Let's begin with the starting design, a helical minibinder of 91 residues, and how it sat on its target, the head completion nuclease from Caudoviricetes. None of these binders was made or tested; structures and outcomes alike were computed.

The target sequence: MAKRFNSGVFVPTNPSKYKGTSNPKYRSAWELTFCQVCDKHPSIIEWAYEILTIPYQNPFTGLWHKYIPDFLVMYMDANGKKHCELVEIKPNSQAVSEAARSRADKEAVLINEAKWAAARVFCKQRGMKFRIMTEHDLYTTAKNNGKPKKPKAARKPRKR

The starting binder: MNPNVEFLERDFPDASDETLIYAIFWMIRSLQPSIEEALDLAKFLYDKSKSDEVFDYVYDRLDELADEEDEEFYRELKRRVRRWRRRYRRR

In silico complex, binder last:
């Protein structure tokens, strides 16, 4: 393979908004789309790629490791409130425990949960938001005529 | 008129349905537009895609977000999108 699936380097067209130390690297259509939104949307004040390091403990070894979230974004919402948000873009198979089948995948889910728990504490202490964005495949829901639909985790009792 | 629709028209003129859905849902979830502005984004998506499959996915995403984030907002948005789409389908 000549390069990673949908991989490349994003060159900001509005470099005054971009505060990263190097140009973003994207490995999926979703990462590229997010770069394009950050670069061009007028509500985005500043953004950066892989700018923060958050320590977390590996739940299996107890050893300390480093987590670097994908994006840091400052934006203005429709009510005029500023937000600072850490964004992680992650494949659904590594974000949801129900999708994990192998022992290695189950361990990766638990490690990701430890990373994200540390990120939530980090963000809460600083008045920031933490958001995990998963990739969606239009064909999984609408075109899956012969396969069971992706199960949804129970979040609250269904009404009616 | 709607600045988020104008943004998509200007900067994503040839975007795939997948890209538009991703951008629209990030904008709705993060920028927290009014329900009328969010409805305009859904109308824009339908006008570009004209696909029942895309909107089956949109309804599923709105149900998920109602469960996970803001039940009142996303249930109402879903109701308005369904009502508008019914009226729009054949005029």
């Amino acid at each position: 393979m000549a390069k990673r699936f949908n991989s490349g380097v994003f060159v900001p067209t509005n470099p005054s908004k971009y505060k990263g130390t190097s140009n973003p690297k994207y490995r999926s259509a979703w990462e590229l789309t997010f770069c394009q939104v950050c670069d061009k949307h007028p509500s985005i004040i500043e953004w950066a790629y892989e700018i923060l390091t958050i320590p977390y403990q590996n739940p299996f070894t107890g050893l300390w490791h480093k987590y670097i979230p994908d994006f840091l974004v400052m934006y203005m919402d429709a009510n005029g409130k500023k937000h600072c948000e850490l964004v992680e873009i992650k494949p659904n198979s590594q974000a949801v425990s129900e999708a994990a089948r192998s022992r290695a995948d189950k361990e990766a889910v638990l490690i990701n949960e430890a990373k994200w728990a540390a990120a939530r504490v980090f963000c809460k202490q600083r008045g920031m938001k933490f958001r995990i964005m998963t990739e969606h495949d239009l064909y999984t829901t609408a075109k899956n005529n012969g396969k069971p639909k992706k199960p949804k985790a129970a979040r609250k009792p269904r009404k009616r | 008129m709607n600045p988020n629709v104008e943004f998509l028209e200007r900067d994503f003129p040839d975007a795939s349905d997948e890209t538009l859905i991703y951008a629209i849902f990030w904008m709705i979830r993060s920028l927290q537009p009014s329900i009328e502005e969010a409805l305009d984004l859904a109308k824009f998506l339908y006008d570009k895609s004209k696909s029942d499959e895309v909107f089956d996915y949109v309804y599923d995403r709105l149900d998920e977000l109602a469960d996970e984030e803001d039940e009142e907002f996303y249930r109402e948005l879903k109701r308005r999108v369904r009502r508008w789409r019914r009226r729009y389908r054949r005029r």

The binder's second helix ran through the middle of the interface. Its Y22 lay against target W30, T33, F34 and M133, and its W26 nestled among target F34, V37, I44, Y75 and M133. On one flank, binder F7 and F12 covered a stretch of the target from Q36 to H41. On the other, binder Y57 met target H136 and L138, while binder E69 formed a salt bridge with target R131.

## Candidate 1: M27L and D67Q

If you made the swaps M27L and D67Q, predicted binding went down sharply. Leucine kept methionine's contact with target H41, and position 67 had no steady partner either way. But the binder shifted, and its W26 lost target Y75. Perhaps the branched leucine fitted less easily than flexible methionine.

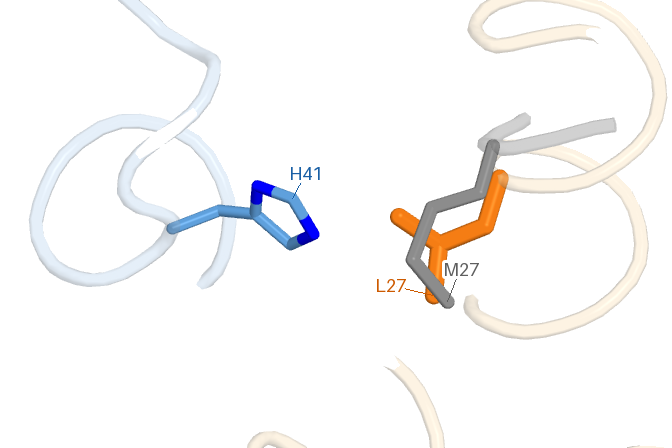
M27L beside target H41, with the old side chain gray, the new one orange and the target's residues blue. Throughout, dashed lines are the polar contacts of just the one model drawn; a bond that most other predictions lack is treated as absent in the text.

## Candidate 2: R10L and D67E

With the working design, still our starting sequence, as the baseline, R10L and D67E greatly lowered predicted affinity. The arginine had only grazed target K40, and neither new side chain found a steady partner. The losses lay elsewhere: binder W26, Y57 and E69 parted from target M133, L138 and R131, respectively. The local contacts didn't explain why.

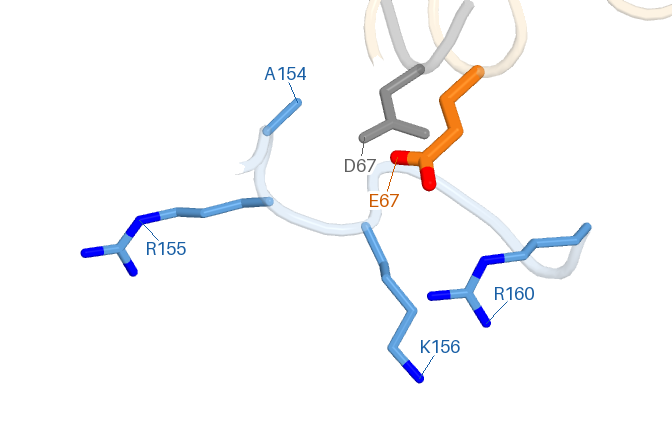
D67E with target A154, R155, K156 and R160.

## Candidate 3: F12L and D60S

In the modelled complex, F12L with D60S was a strongly affinity-reducing change. Binder F12, in a loop, had rested on target Q36 and V37; leucine reached only Q36. Position 60 made no steady contact, but the salt bridge to target R131 disappeared. The smaller leucine may have left hydrophobic surface uncovered.

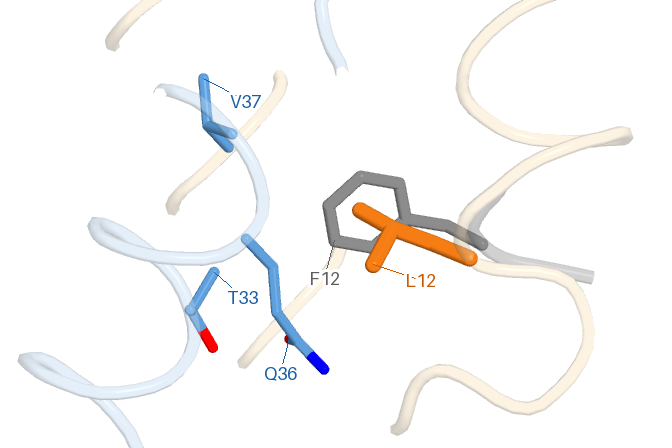
F12L with target T33, Q36 and V37.

## Candidate 4: F7L and D17E

Consider F7L with D17E. Relative to the working design, predicted affinity was much lower, and the binder could no longer be placed reliably. Its F7, on the first helix, had leaned against target K40 and H41, whereas its D17 had no steady partner. That made the missing ring the likelier cause.

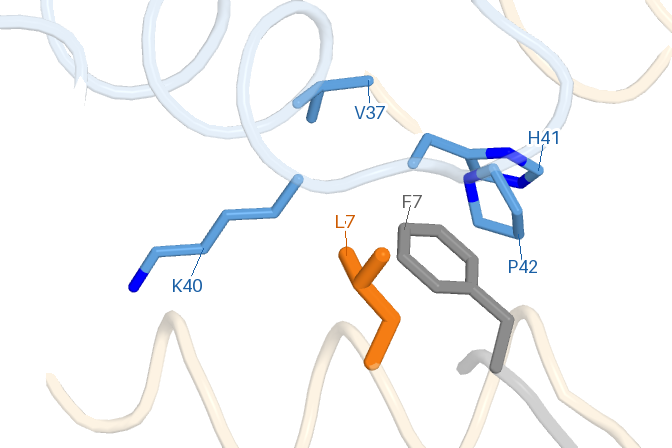
F7L with target V37, K40, H41 and P42.

## Candidate 5: A23Y and E68W

Next came A23Y and E68W, and predicted binding deteriorated badly. Binder A23 had just brushed target T33 and V37, while binder E68 held no lasting contact. No trustworthy arrangement emerged afterward, so we can only infer that tyrosine was too bulky where the second helix approached the target.

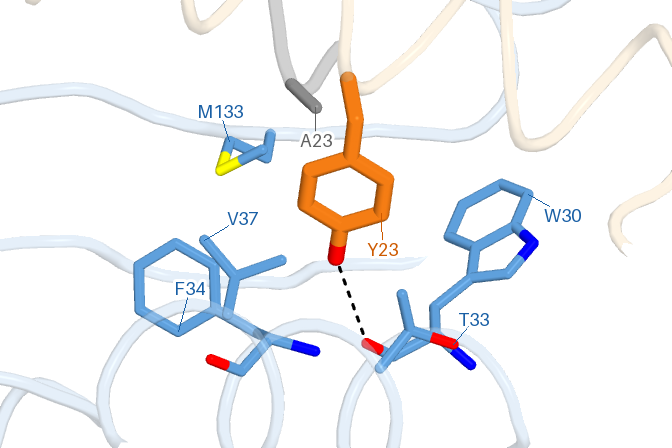
A23Y with target W30, T33, F34, V37 and M133.

## Candidate 6: F12L and D67E

If you paired F12L with D67E, predicted binding fell steeply. Leucine again kept target Q36 and lost V37, while the glutamate merely skimmed target K156 and P157. Binder Y57 lost target L138, and the bridge to target R131 broke. Both swaps had already appeared in poor candidates, so either could have contributed.

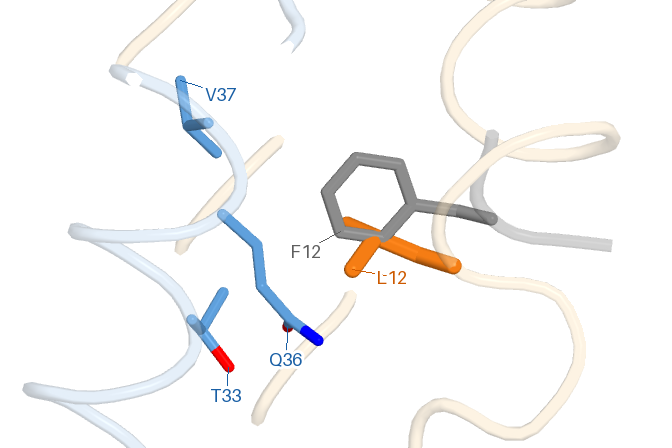
F12L beside target T33, Q36 and V37.

## Candidate 7: F7H and E64A

Against the working design, F7H and E64A lowered expected affinity drastically, leaving no dependable placement. Binder E64 had only a glancing contact with target H136, while binder F7 had covered target K40 and H41. Histidine offered a ring, but a smaller, more polar one, suggesting that size and hydrophobicity both mattered there.

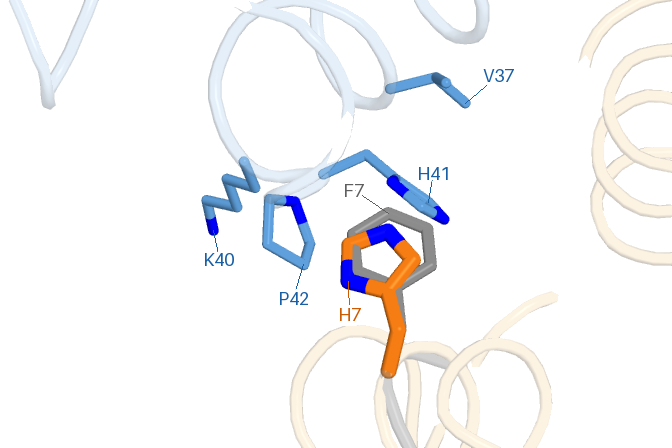
F7H laid onto the earlier design's pose, with target V37, K40, H41 and P42.

## Candidate 8: Y46A and D56E

In the modelled complex, Y46A with D56E was an affinity-enhancing change. Neither position, on the third and fourth helices respectively, touched the target steadily before or after. Elsewhere, binder T19 gained a hydrogen bond to target T33. The benefit was presumably indirect, and neither swap could be credited alone. Both entered the working design.

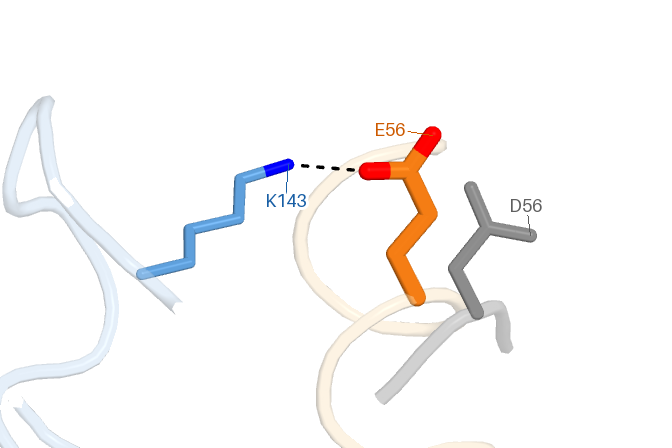
D56E with target K143.

## Candidate 9: P33A and E64Q

Now take P33A with E64Q. Relative to the new working design, predicted affinity was far lower. The loop proline's faint contact with target A78 vanished, as did the glutamate's with target H136. The binder moved, gaining contacts with target T33, T134 and Y75, but its T19 lost the new hydrogen bond and its M27 left target H41. Proline's rigidity may have helped hold the loop in place.

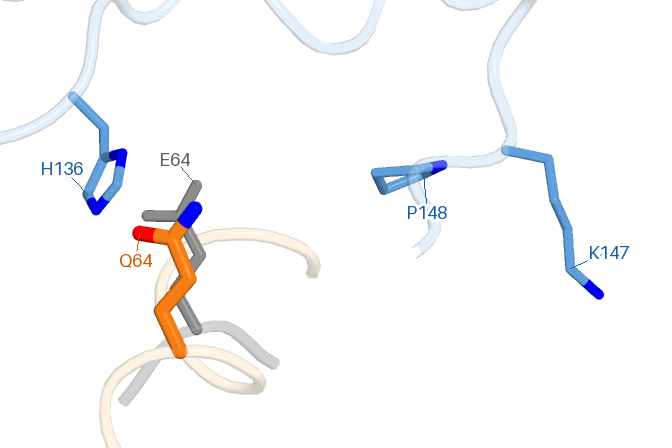
E64Q with target H136, K147 and P148.

## Candidate 10: N4H and T19D

For N4H and T19D, computed binding deteriorated severely. Histidine preserved asparagine's hydrogen bond to target H41. Aspartate, however, gave up threonine's snug, hydrogen-bonded fit against target T33, and only skirted A29, W30 and T33. The binder shifted, and although its D11 gained a salt bridge to target K40, its W26, M27 and Y57 lost target V37, H41 and H136, respectively. A charge probably sat poorly in that close-fitting spot.

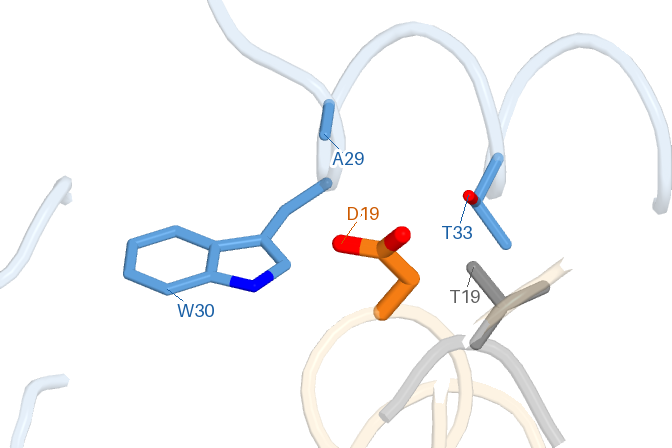
T19D with target A29, W30 and T33.

## Candidate 11: L31M and E53R

If you introduced L31M and E53R, predicted binding went down. At the end of the second helix, leucine had fitted against target H41, S43 and Y75. Methionine retained only H41 of these, though the backbone hydrogen bond to target A78 survived. Position 53 exchanged light touches on target Y139 and K143 for one on A142. New contacts elsewhere, with target Y75 and T141, apparently couldn't compensate for leucine's fit.

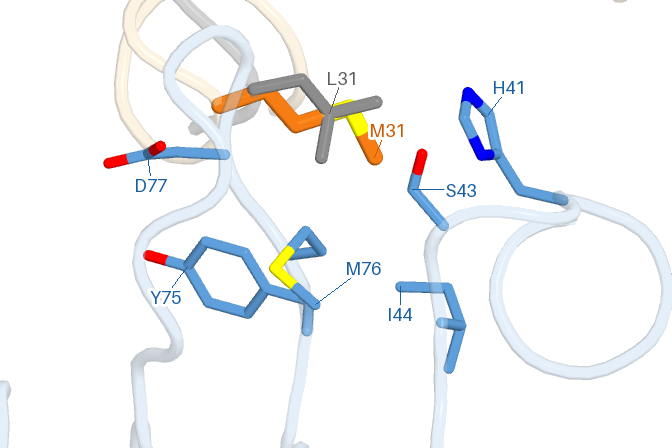
L31M with target H41, S43, I44, Y75, M76 and D77.

## Candidate 12: F12M and M27E

Taking the working design as the baseline, F12M and M27E cut predicted affinity heavily, and the binder's position became uncertain. One swap removed the ring lying over target Q36 and V37; the other put a charge where methionine had met target H41. Either could have spoiled the hydrophobic fit.

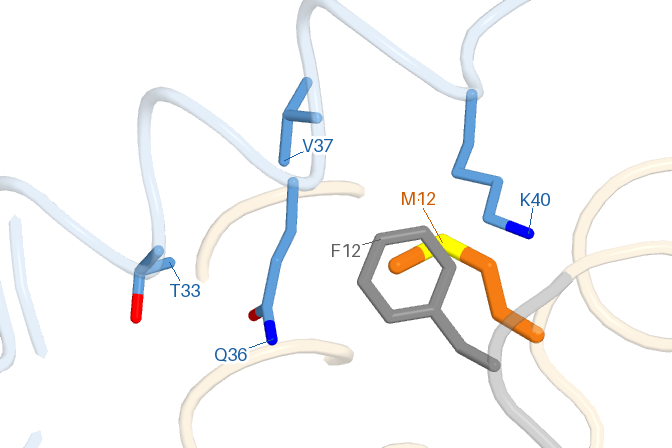
F12M with target T33, Q36, V37 and K40.

## Candidate 13: F7I and L31S

For the complex, F7I with L31S was predicted to be strongly affinity-reducing, and no convincing binding arrangement remained. In the working design, F7 had covered target V37, K40 and H41, and binder L31 had met target H41, S43 and Y75. Shrinking both probably stripped away much of the nonpolar contact around that histidine.

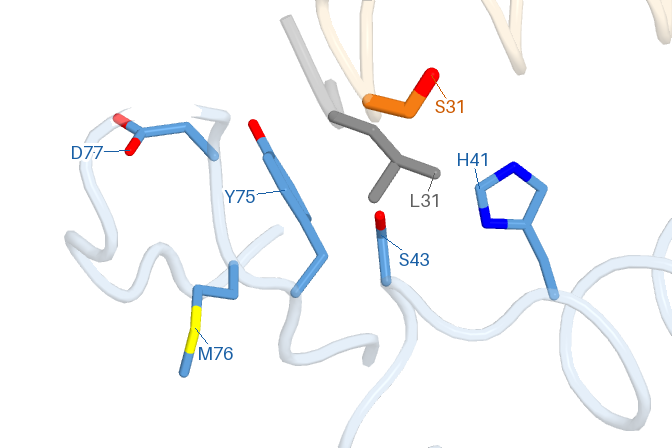
L31S with target H41, S43, Y75, M76 and D77.

## Candidate 14: Y22M and Y57V

Consider Y22M with Y57V. Relative to the working design, predicted affinity was raised. By this stage, binder Y22 rested only on target W30; methionine reached W30, T33 and M133, perhaps because its flexible chain followed the surface better. Valine gave up tyrosine's contact and hydrogen bond with target H136, kept L138 and added Y139.

The binder also resettled, bringing its D70 against target R158 and its Y74 into a hydrogen bond with that arginine. Its T19 lost the hydrogen bond to target T33 and its M27 left target H41, so neither contact seemed indispensable. Both swaps were carried forward, their separate contributions unknown.

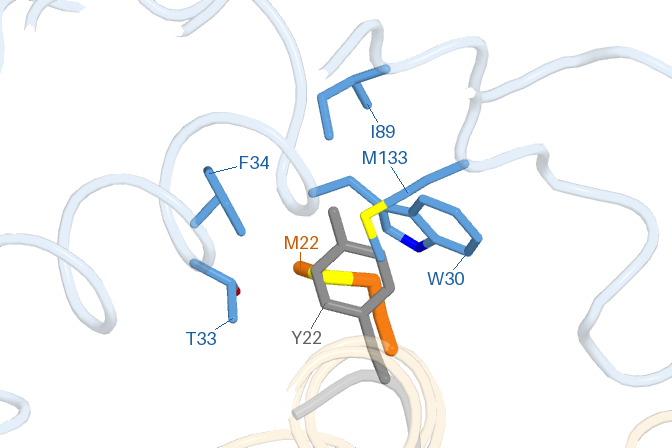
Y22M with target W30, T33, F34, I89 and M133.

## Candidate 15: D70G and Y74E

With D70G and Y74E, predicted binding deteriorated. Both positions, in a loop and on the fifth helix respectively, lost their hold on target R158, and binder W26 slipped off target V37. Glycine had no side chain to offer, and glutamate, despite its complementary charge, apparently couldn't substitute for the longer tyrosine.

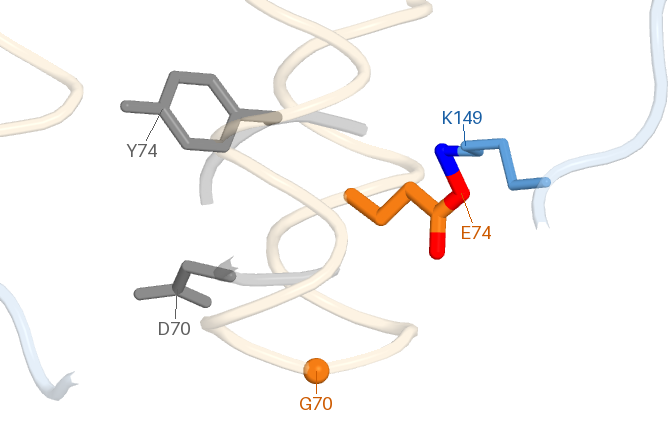
D70G and Y74E, with the old binder laid onto the new pose and target K149 drawn.

## What the target wanted

The best design overall was candidate 14, carrying Y22M, Y46A, D56E and Y57V. Its interface was confidently modelled, and it was predicted to bind better than the start.

Its sequence: MNPNVEFLERDFPDASDETLIMAIFWMIRSLQPSIEEALDLAKFLADKSKSDEVFEVVYDRLDELADEEDEEFYRELKRRVRRWRRRYRRR

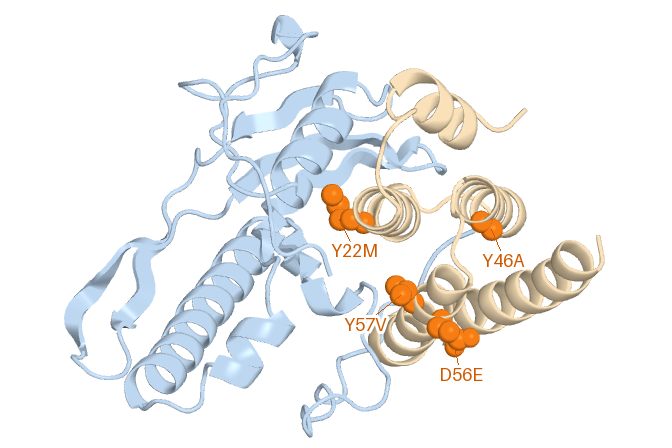
The whole final complex, target pale blue and binder pale orange, with side chains that differ from the start as orange spheres.

So what should you take away? The predictions favored a hydrophobic center: binder W26, never itself swapped, among target F34, V37, I44, Y75 and M133. Around it, they favored phenylalanines at binder positions 7 and 12, a small residue at 23, threonine at 19, methionine at 27 and leucine at 31. Methionine at 22 and valine at 57 together outdid the tyrosines. At the edges, the best design paired its E69 with target R131, and its D70 and Y74 with target R158.

Because swaps always came in pairs, each single-position preference remained an inference. With that caution, the predictions argued against trimming the binder's rings at 7 and 12, crowding 23, placing negative charge at 19 or 27, or giving up leucine's close fit at 31.